# Fitting a minibinder to an archaeal phosphatase

How does a small helical protein hold on to a surface made mostly of loops, where greasy side chains lie among charged ones and exposed backbone? It has to cover the nonpolar groups while leaving the polar ones with suitable partners. That is the problem posed by this site on an archaeal phosphotyrosine protein phosphatase I domain-containing protein.

Target sequence: MNFPYKSVLVVCSVNVARSCMAEGFLRDCFSKNNLKIDVKSGGIASNARDGCLISIDAQDVMKEIGIELSDTSESIDLKKEEHRKLIKEADLILTLTEKHKEDILKFEEINNKSVFTIKEFAGENGDIEDPSMKGIEGFRLIRDEIKDCLMKGLQNSLGII

Starting minibinder, 63 residues: DLREKVKSFENKDDAKVFIMDYLYEVEKELRENGYDLKSEEVKEFMYSLEDELVSAREEKFGQ

In silico complex, binder last:
Amino acid sequence: MNFPYKSVLVVCSVNVARSCMAEGFLRDCFSKNNLKIDVKSGGIASNARDGCLISIDAQDVMKEIGIELSDTSESIDLKKEEHRKLIKEADLILTLTEKHKEDILKFEEINNKSVFTIKEFAGENGDIEDPSMKGIEGFRLIRDEIKDCLMKGLQNSLGII
Amino acid sequence: DLREKVKSFENKDDAKVFIMDYLYEVEKELRENGYDLKSEEVKEFMYSLEDELVSAREEKFGQ
């Protein structure tokens, strides 16, 4: 298997929950496997904005599996011109939903980059639901779904277990 | 009345966006006023507020 990417951008709606959890898992996995692959995340929905902290629930559920998300990291609105370089610099773009994928593909910075939903990356179809307003159990379920999908995708590409 | 505002939306997706934006603005005001967002007091306040707004949305739209 060949994972030809050196930088990954993870995209969700507002960059405080799903994309942060996915980013954290990928960074932890690459670090533990001594892979020098950069991982970043951002939001693309109409209500995305800069400067929001990572959801406390997201931080808590990731800590349960031994992954510390930054408590000072701030959200990024990928629609702002000053942040478009994140799209340009990424080799692989992973989105949490088909809607996110459709939206990011409208950016000229994409320019033939690999873009998959996390479900597609796992060899599946569909969306990873927003855990917001579903309590800590909702965050745990979505955390586990993201982890399982990313592990499948990385297994197919890198053979990482 | 925040509950009435939540129930005023025609569909549950618009209500969800409102709730998420409102909670963000409350967190922002708390941070700007020096509150520790990770403290148990603030977390309990934010969970209680979220539960109230989610309850209103569920009352109007079901699940």
């Amino acid at each position: 298997m060949n994972f030809p990417y050196k930088s990954v951008l993870v995209v969700c709606s507002v960059n405080v929950a799903r994309s942060c959890m996915a980013e954290g898992f990928l960074r932890d996995c690459f670090s533990k496997n001594n892979l020098k692959i950069d991982v970043k995340s951002g939001g693309i929905a109409s209500n995305a904005r800069d400067g929001c902290l990572i959801s406390i629930d997201a931080q808590d559920v990731m800590k349960e599996i031994g992954i510390e998300l930054s408590d000072t990291s701030e959200s990024i609105d990928l629609k702002k011109e000053e942040h478009r370089k994140l799209i340009k610099e990424a080799d692989l773009i992973l989105t949490l939903t088909e809607k996110h994928k459709e939206d990011i593909l409208k950016f000229e910075e994409i320019n033939n980059k690999s873009v998959f939903t996390i479900k597609e990356f796992a060899g599946e179809n569909g969306d990873i639901e927003d855990p917001s307003m579903k309590g800590i159990e909702g965050f745990r379920l979505i955390r586990d779904e993201i982890k399982d999908c990313l592990m499948k995708g990385l297994q197919n590409s890198l053979g990482i277990i | 009345d925040l509950r009435e505002k939540v129930k005023s939306f025609e569909n549950k997706d618009d209500a969800k966006v409102f709730i998420m934006d409102y909670l963000y603005e409350v967190e922002k005001e708390l941070r700007e006023n020096g509150y520790d967002l990770k403290s148990e007091e603030v977390k309990e306040f934010m969970y209680s507020l979220e539960d109230e707004l989610v309850s209103a949305r569920e009352e109007k739209f079901g699940q």

Every structure and every effect on binding described here is computed, from a predictive model's scoring of the interface, and none is measured. In each round, a script makes one or more changes to the binder, and the result is compared with the best design so far.

## Around the target's Met133

The binder's Ile19, in helix 2, and Val54, in helix 3, both rest against the target's Met133. What does Ile19→Pro/Val54→Met do? The variant is inferior by the score, and the model cannot place it reliably. Proline lacks the backbone NH that a helix relies on, so it may distort helix 2, though the methionine could also contribute.

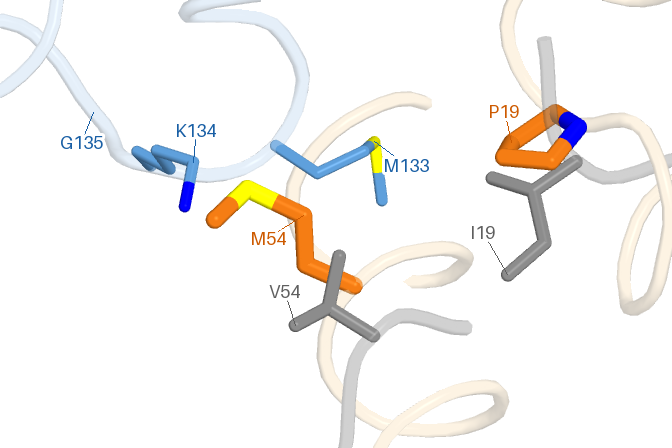
Ile19→Pro/Val54→Met beside the target's Met133, Lys134 and Gly135, with old side chains gray, new ones orange and target residues blue. These views use one predicted model apiece and draw its polar contacts as dashes; the text follows the consensus of the predictions, so the two can differ.

On helix 3, Glu50 grazes the target's Met133 and Lys134, while Arg57 lies against Met133. How does Glu50→Asn/Arg57→Gly fare? By the score it is inferior, with no dependable binding position. Glycine offers Met133 no side chain, and both new residues are poor helix formers, so either could be responsible.

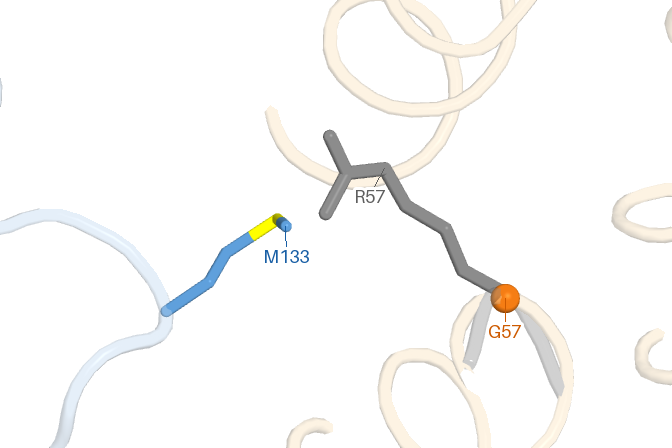
Arg57→Gly near the target's Met133, with the variant laid onto the earlier design's pose.

The binder's Leu37, in the loop between helices 2 and 3, brushes the target's Leu53 and Ile56. What if it changes along with Val54, the neighbor of Met133, in Leu37→Ala/Val54→Ala? The score marks this pair as inferior, and the docking becomes uncertain. Both changes remove nonpolar bulk, which may weaken the interface or the binder's own core.

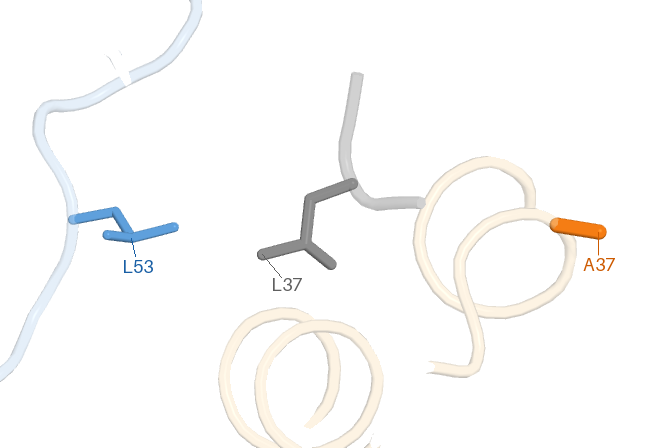
Leu37→Ala near the target's Leu53, superimposed on the earlier design's pose.

What about Glu50→Ser alone, given that the glutamate only skims the target's Met133 and Lys134? It is inferior by the score and yields no trustworthy complex. Such faint contacts do not explain the result. Glutamate may support helix 3, or attract Lys134 from a distance, better than serine or asparagine can.

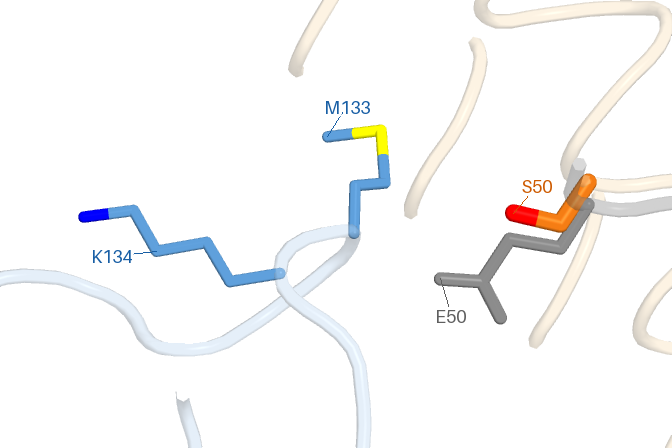
Glu50→Ser beside the target's Met133 and Lys134.

## Salt bridges and their neighbors

Arg31, on helix 2, lies across the target's Leu53 and forms a salt bridge with its Glu74. What follows from Arg31→Ser? The design is inferior by the score, and its placement is unresolved. Serine has no charge and little reach, so it probably leaves Leu53 uncovered as well as giving up the bridge.

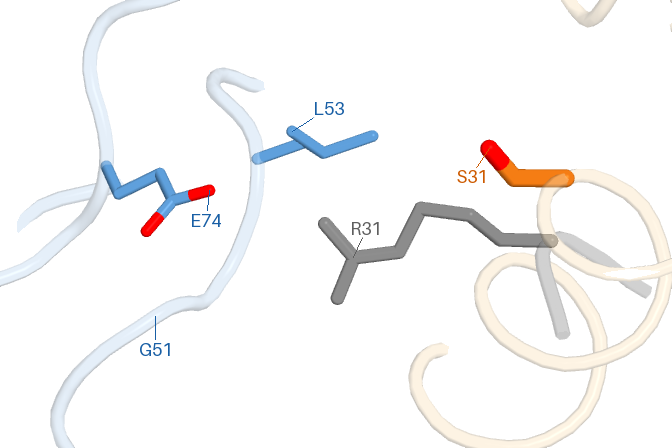
Arg31→Ser with the target's Gly51, Leu53 and Glu74.

Glu25, also on helix 2, pairs with the target's Arg49, and Arg57 leans on Met133. How does Glu25→Ala/Arg57→Tyr compare? The two designs are about level by the score, so the starting design stays. Ala25 makes no lasting contact, while Tyr57 still covers Met133. A ring can apparently stand in for arginine's long stem, and the bridge from position 25 seems dispensable in this combination.

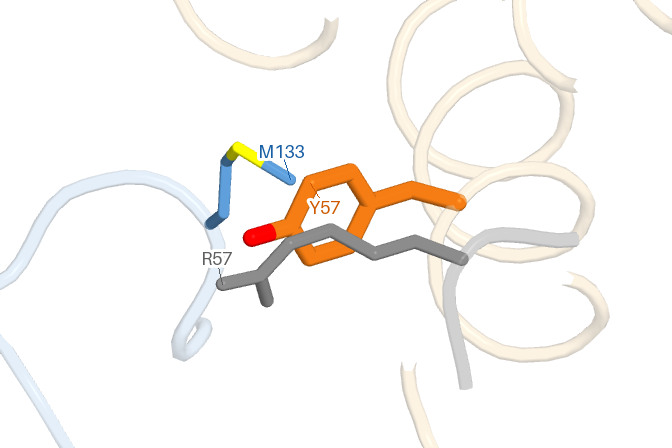
Arg57→Tyr next to the target's Met133.

Leu37 lightly touches the target's Leu53 and Ile56, and its loop neighbor Lys38 bridges to the target's Asp71. Lys43, on helix 3, rests on Ile56 and bridges to Asp60. What comes of Leu37→Lys/Lys38→Tyr/Lys43→Met? An inferior design by the score, with no settled arrangement on the target. Removing two partners for acidic residues is a plausible cause, but the three changes cannot be separated.

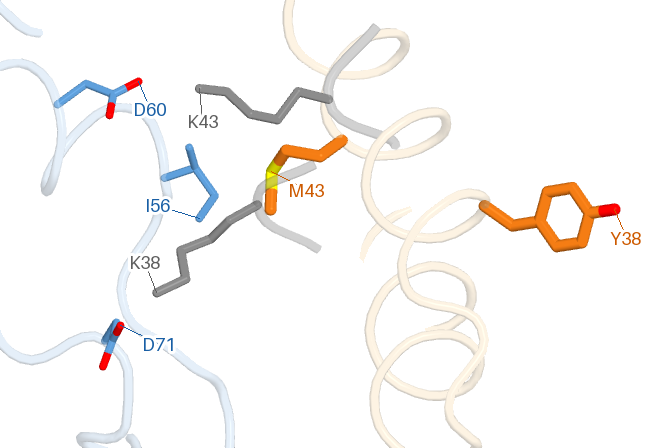
Lys38→Tyr and Lys43→Met near the target's Ile56, Asp60 and Asp71, overlaid on the earlier design's pose.

Suppose aromatic rings replace Lys38, the partner of the target's Asp71, and Val54, which touches Met133. Where does Lys38→Tyr/Val54→Phe land? It is inferior by the score, and the model finds no convincing fit. Tyrosine cannot supply lysine's charge, and phenylalanine may crowd a space suited to valine.

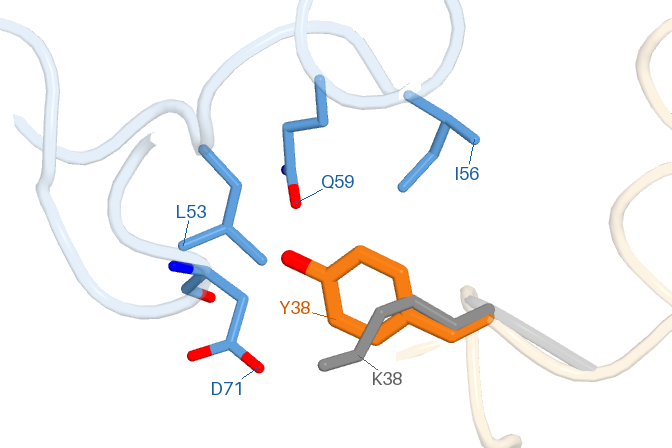
Lys38→Tyr with the target's Leu53, Ile56, Gln59 and Asp71, shown on the earlier design's pose.

## Helix 2 and the surrounding contacts

Along helix 2, Val17 just reaches the target's Asn47, Glu25 bridges to Arg49, and Leu30 has no steady contact with the target. What is the effect of Val17→Ile/Glu25→Asp/Leu30→Asn? This variant is superior by the score and becomes the best design so far, carrying all three changes forward.

Ile17 now sits against Asn47, Asp25 keeps the bridge, and Asn30 still makes no steady contact. The binder's Asp21 trades its salt bridge with Arg49 for a backbone hydrogen bond, and its Tyr24 shifts from Arg49 toward the target's Val16. The helix may be seated better, but no single change can take the credit.

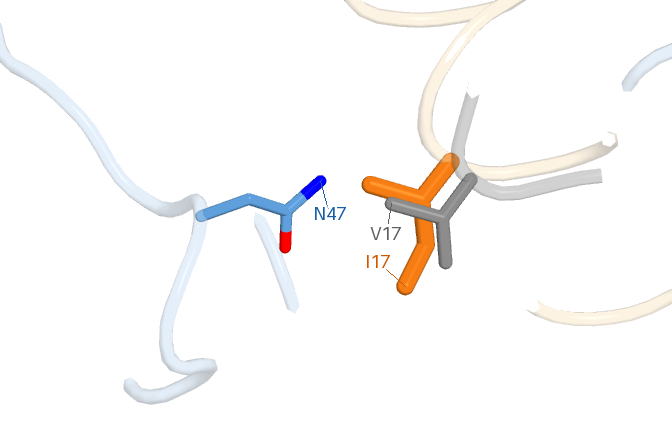
Val17→Ile beside the target's Asn47.

The binder's Tyr24 now lies against the target's Val14, Val16 and Cys52. What happens when Tyr24→Phe removes its hydroxyl? The score is essentially unchanged, and tyrosine stays. Phe24 keeps those contacts and adds Arg49, to which Asp21 regains its salt bridge. The ring, more than the hydroxyl, appears to be what this largely nonpolar patch needs.

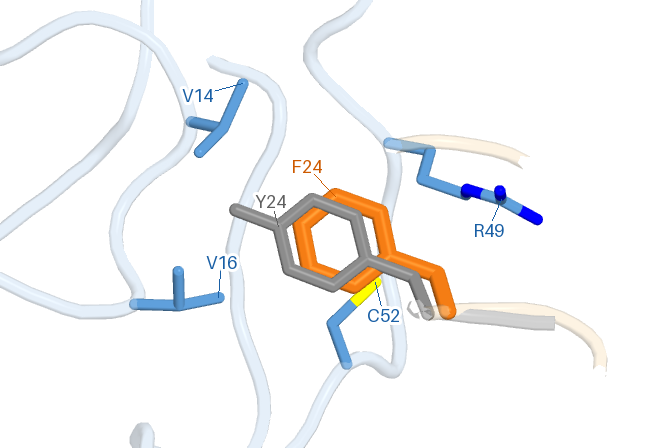
Tyr24→Phe among the target's Val14, Val16, Arg49 and Cys52.

Back on helix 3, Arg57 still covers the target's Met133. How does Arg57→His perform? It roughly ties by the score and is not kept. His57 also rests on Met133, and the bridge from Asp21 to Arg49 again returns. As with tyrosine, the likely lesson is that this position supplies contact surface and needs no full positive charge.

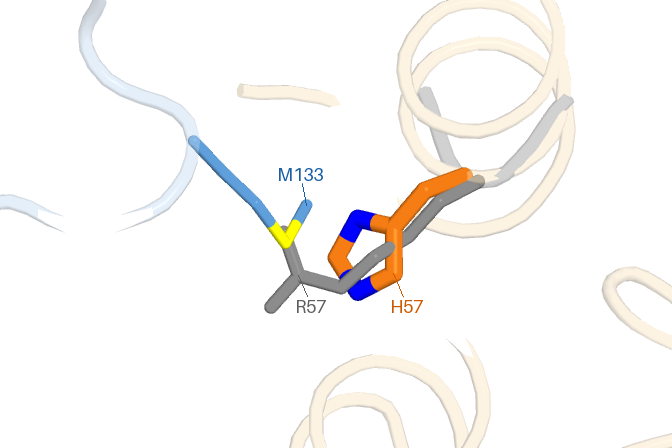
Arg57→His against the target's Met133.

In the best design so far, the loop's Lys38 only brushes the target's Ile56, Gln59 and Asp71. What does Lys38→Tyr do by itself? It proves inferior by the score, leaving the binder without a well-defined position. The light contacts say little about why. A flexible, positive side chain may suit this acidic neighborhood better than a stiff ring, which would fit both earlier variants containing Tyr38.

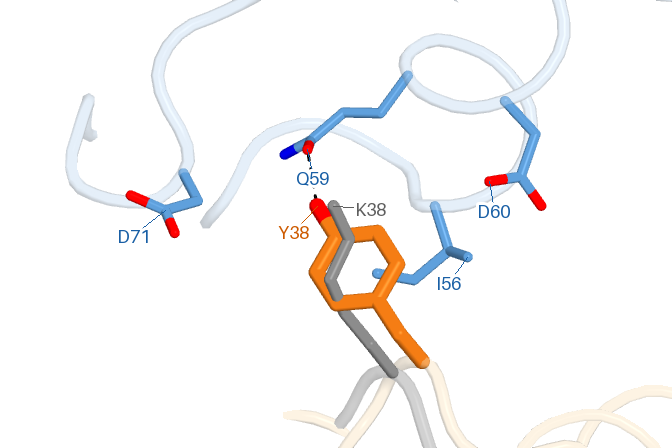
Lys38→Tyr near the target's Ile56, Gln59, Asp60 and Asp71.

The binder's Met20 presses on the target's Ser132, Asp25 pairs with Arg49, and Tyr47, on helix 3, both touches and hydrogen-bonds to Asp57. What results from Met20→Arg/Asp25→Ser/Tyr47→Arg? By the score it is far inferior, and no credible complex emerges. Alanine was tolerated at position 25, so the two arginines are the likelier culprits, perhaps by putting charge where neutral side chains fit closely.

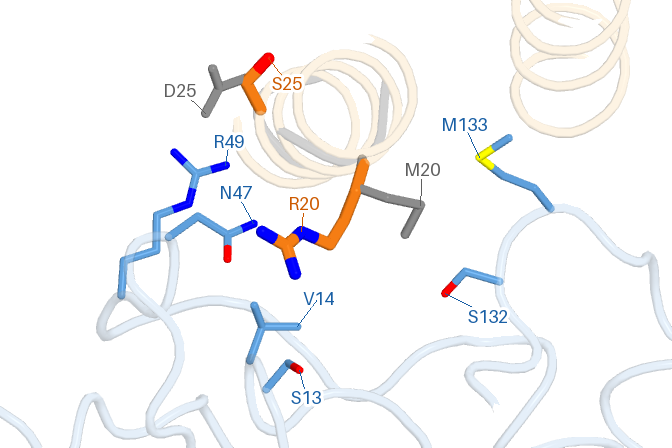
Met20→Arg and Asp25→Ser near the target's Val14, Asn47, Arg49, Ser132 and Met133, laid onto the earlier design's pose.

Besides Met20 on the target's Ser132, helix 2 presents Asp21, with its backbone hydrogen bond to Arg49, and Glu27, which skims Leu53 and Ile56. How does Met20→Phe/Asp21→Thr/Glu27→Phe turn out? It is far inferior by the score, and the model is unsure where it sits. Two large rings may be hard to accommodate, and threonine removes a negative charge near Arg49, but their shares are unknown.

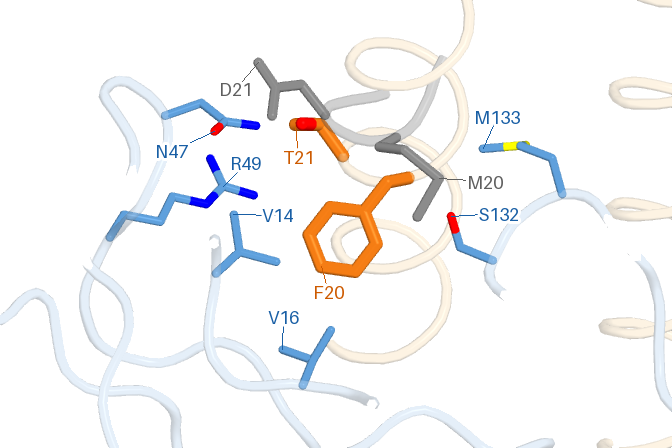
Met20→Phe and Asp21→Thr with the target's Val14, Val16, Asn47, Arg49, Ser132 and Met133.

Asp25 bridges to the target's Arg49, while Lys43 bridges to Asp60 and lies on Ile56. What if both turn hydrophobic, as in Asp25→Leu/Lys43→Phe? The score puts this design down as far inferior, with no reliable docking. Two charged target residues would lose their partners. Given the earlier alanine at position 25, Lys43 may be the greater loss, although it is never changed alone.

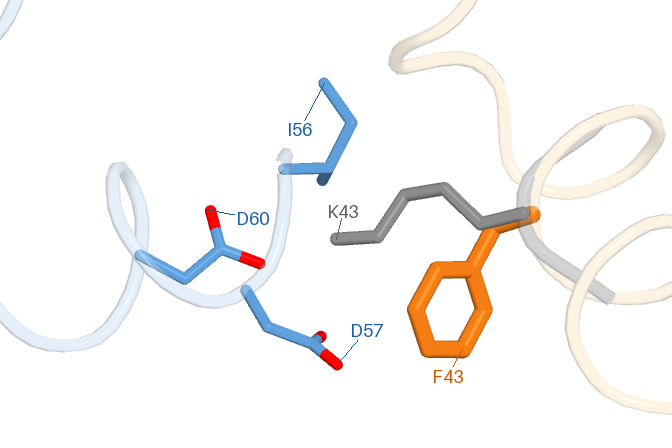
Lys43→Phe near the target's Ile56, Asp57 and Asp60, superimposed on the earlier design's pose.

## Along the target's loop from Gly51 to Ile54

The binder's Ile17 touches the target's Asn47, and Arg31 still covers Leu53 and bridges to Glu74. What does Ile17→Val/Arg31→Tyr bring? The pair is superior by the score, and both changes enter the best design so far.

Val17 keeps the Asn47 contact, and Tyr31 lies on Leu53. The binder's Lys28 takes over the bridge to Glu74, touches Leu53 and hydrogen-bonds to the backbone of the target's Gly51. Unlike serine, tyrosine can cover the leucine, and it may leave room for Lys28 to supply the charge. That remains an inference, since position 17 changes too.

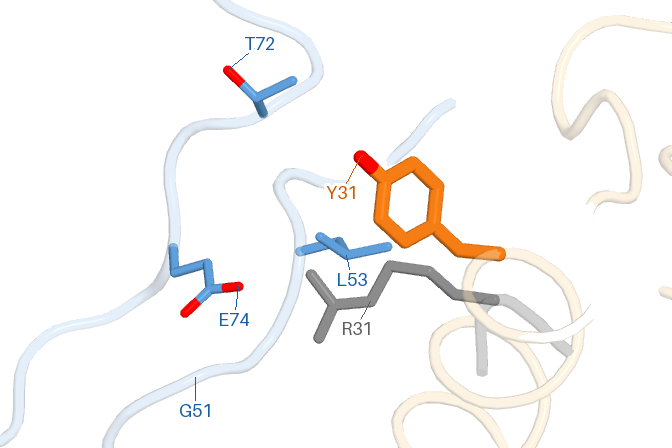
Arg31→Tyr with the target's Gly51, Leu53, Thr72 and Glu74.

Glu27, on helix 2, hovers at the edge of the target's Leu53, Ile54, Ser55 and Ile56. What difference does Glu27→Gln make, exchanging an acid for an amide of similar size? The design is far superior by the score and becomes the best design so far.

Gln27 hydrogen-bonds to the backbone of Ile54, while the binder's Tyr24 loses its contact with the target's Cys52. An amide can donate a hydrogen bond to a backbone carbonyl, which a charged carboxylate cannot. This single change probably replaces a poorly partnered charge with a well-matched polar group.

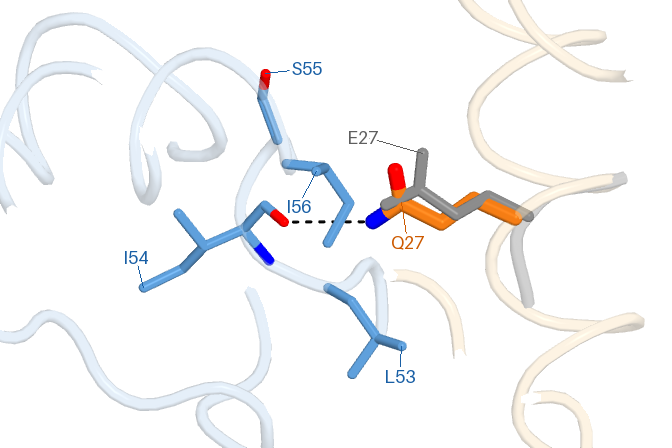
Glu27→Gln beside the target's Leu53, Ile54, Ser55 and Ile56.

The binder's Tyr24 rests on the target's Val14 and Val16, Tyr47 hydrogen-bonds to Asp57, and Arg57 covers Met133. How does Tyr24→Phe/Tyr47→Arg/Arg57→His compare? It is far inferior by the score and is dropped.

Phe24 keeps both valines and adds Cys52, and His57 stays on Met133, but Arg47 hardly reaches Asp57. The binder's Lys43 gains contact with Ile56, while Met20 leaves Met133, Asp21 loses a hydrogen bond to Asn47, and Gln27 loses its bond to Ile54. The changes at 24 and 57 were each neutral in an earlier design, so suspicion falls on Tyr47→Arg. An opposite charge seems to be no substitute for a well-placed ring.

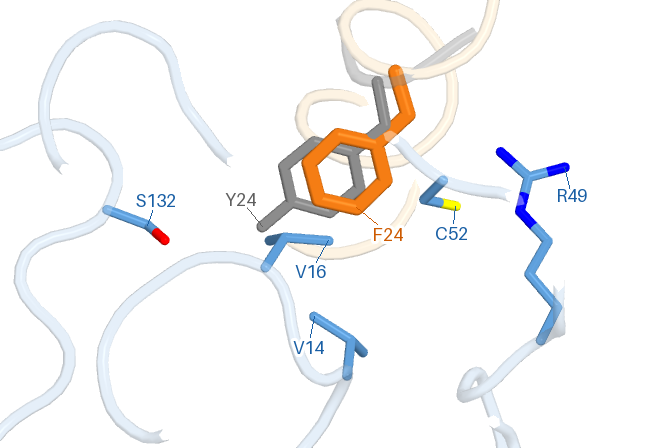
Tyr24→Phe with the target's Val14, Val16, Arg49, Cys52 and Ser132.

## The interface as a whole

The best design overall is the one that introduces Gln27. It carries Glu25→Asp/Glu27→Gln/Leu30→Asn/Arg31→Tyr, with position 17 back at valine. It is far superior to the start by the score, and its interface is predicted with confidence.

Final sequence: DLREKVKSFENKDDAKVFIMDYLYDVQKENYENGYDLKSEEVKEFMYSLEDELVSAREEKFGQ

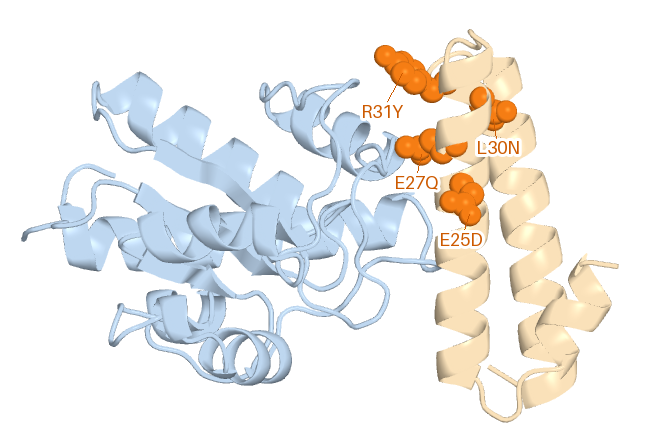
The final complex, with the target pale blue, the binder pale orange and the side chains that differ from the start as orange spheres.

What does this target want from a binder? The predictions most clearly favor a neutral hydrogen-bond donor at binder position 27, facing the backbone of the target's Ile54. Nearby they favor a large side chain at 31 over Leu53, with Lys28 reaching Glu74 and the Gly51 backbone. An aromatic ring at 24 suits the target's Val14 and Val16, while the binder's Asp21 and Asp25 meet Arg49, although the acid at 25 appears negotiable.

Around the target's Met133, the modelled interface relies on the binder's Met20, Val54 and Lys16, which also bridges to Asp130, and on arginine or a ring at 57. Toward the target's helix, the predictions favor keeping Tyr47 on Asp57, Lys43 on Asp60, and Leu37 and Lys38 by Ile56.

They disfavor serine at 31 or 50 and tyrosine at 38, each tested alone. With less certainty, because the changes come in groups, they also argue against proline or glycine in the helices, replacing Met20 or Val54, arginine at 47, and a hydrophobic residue in place of Lys43.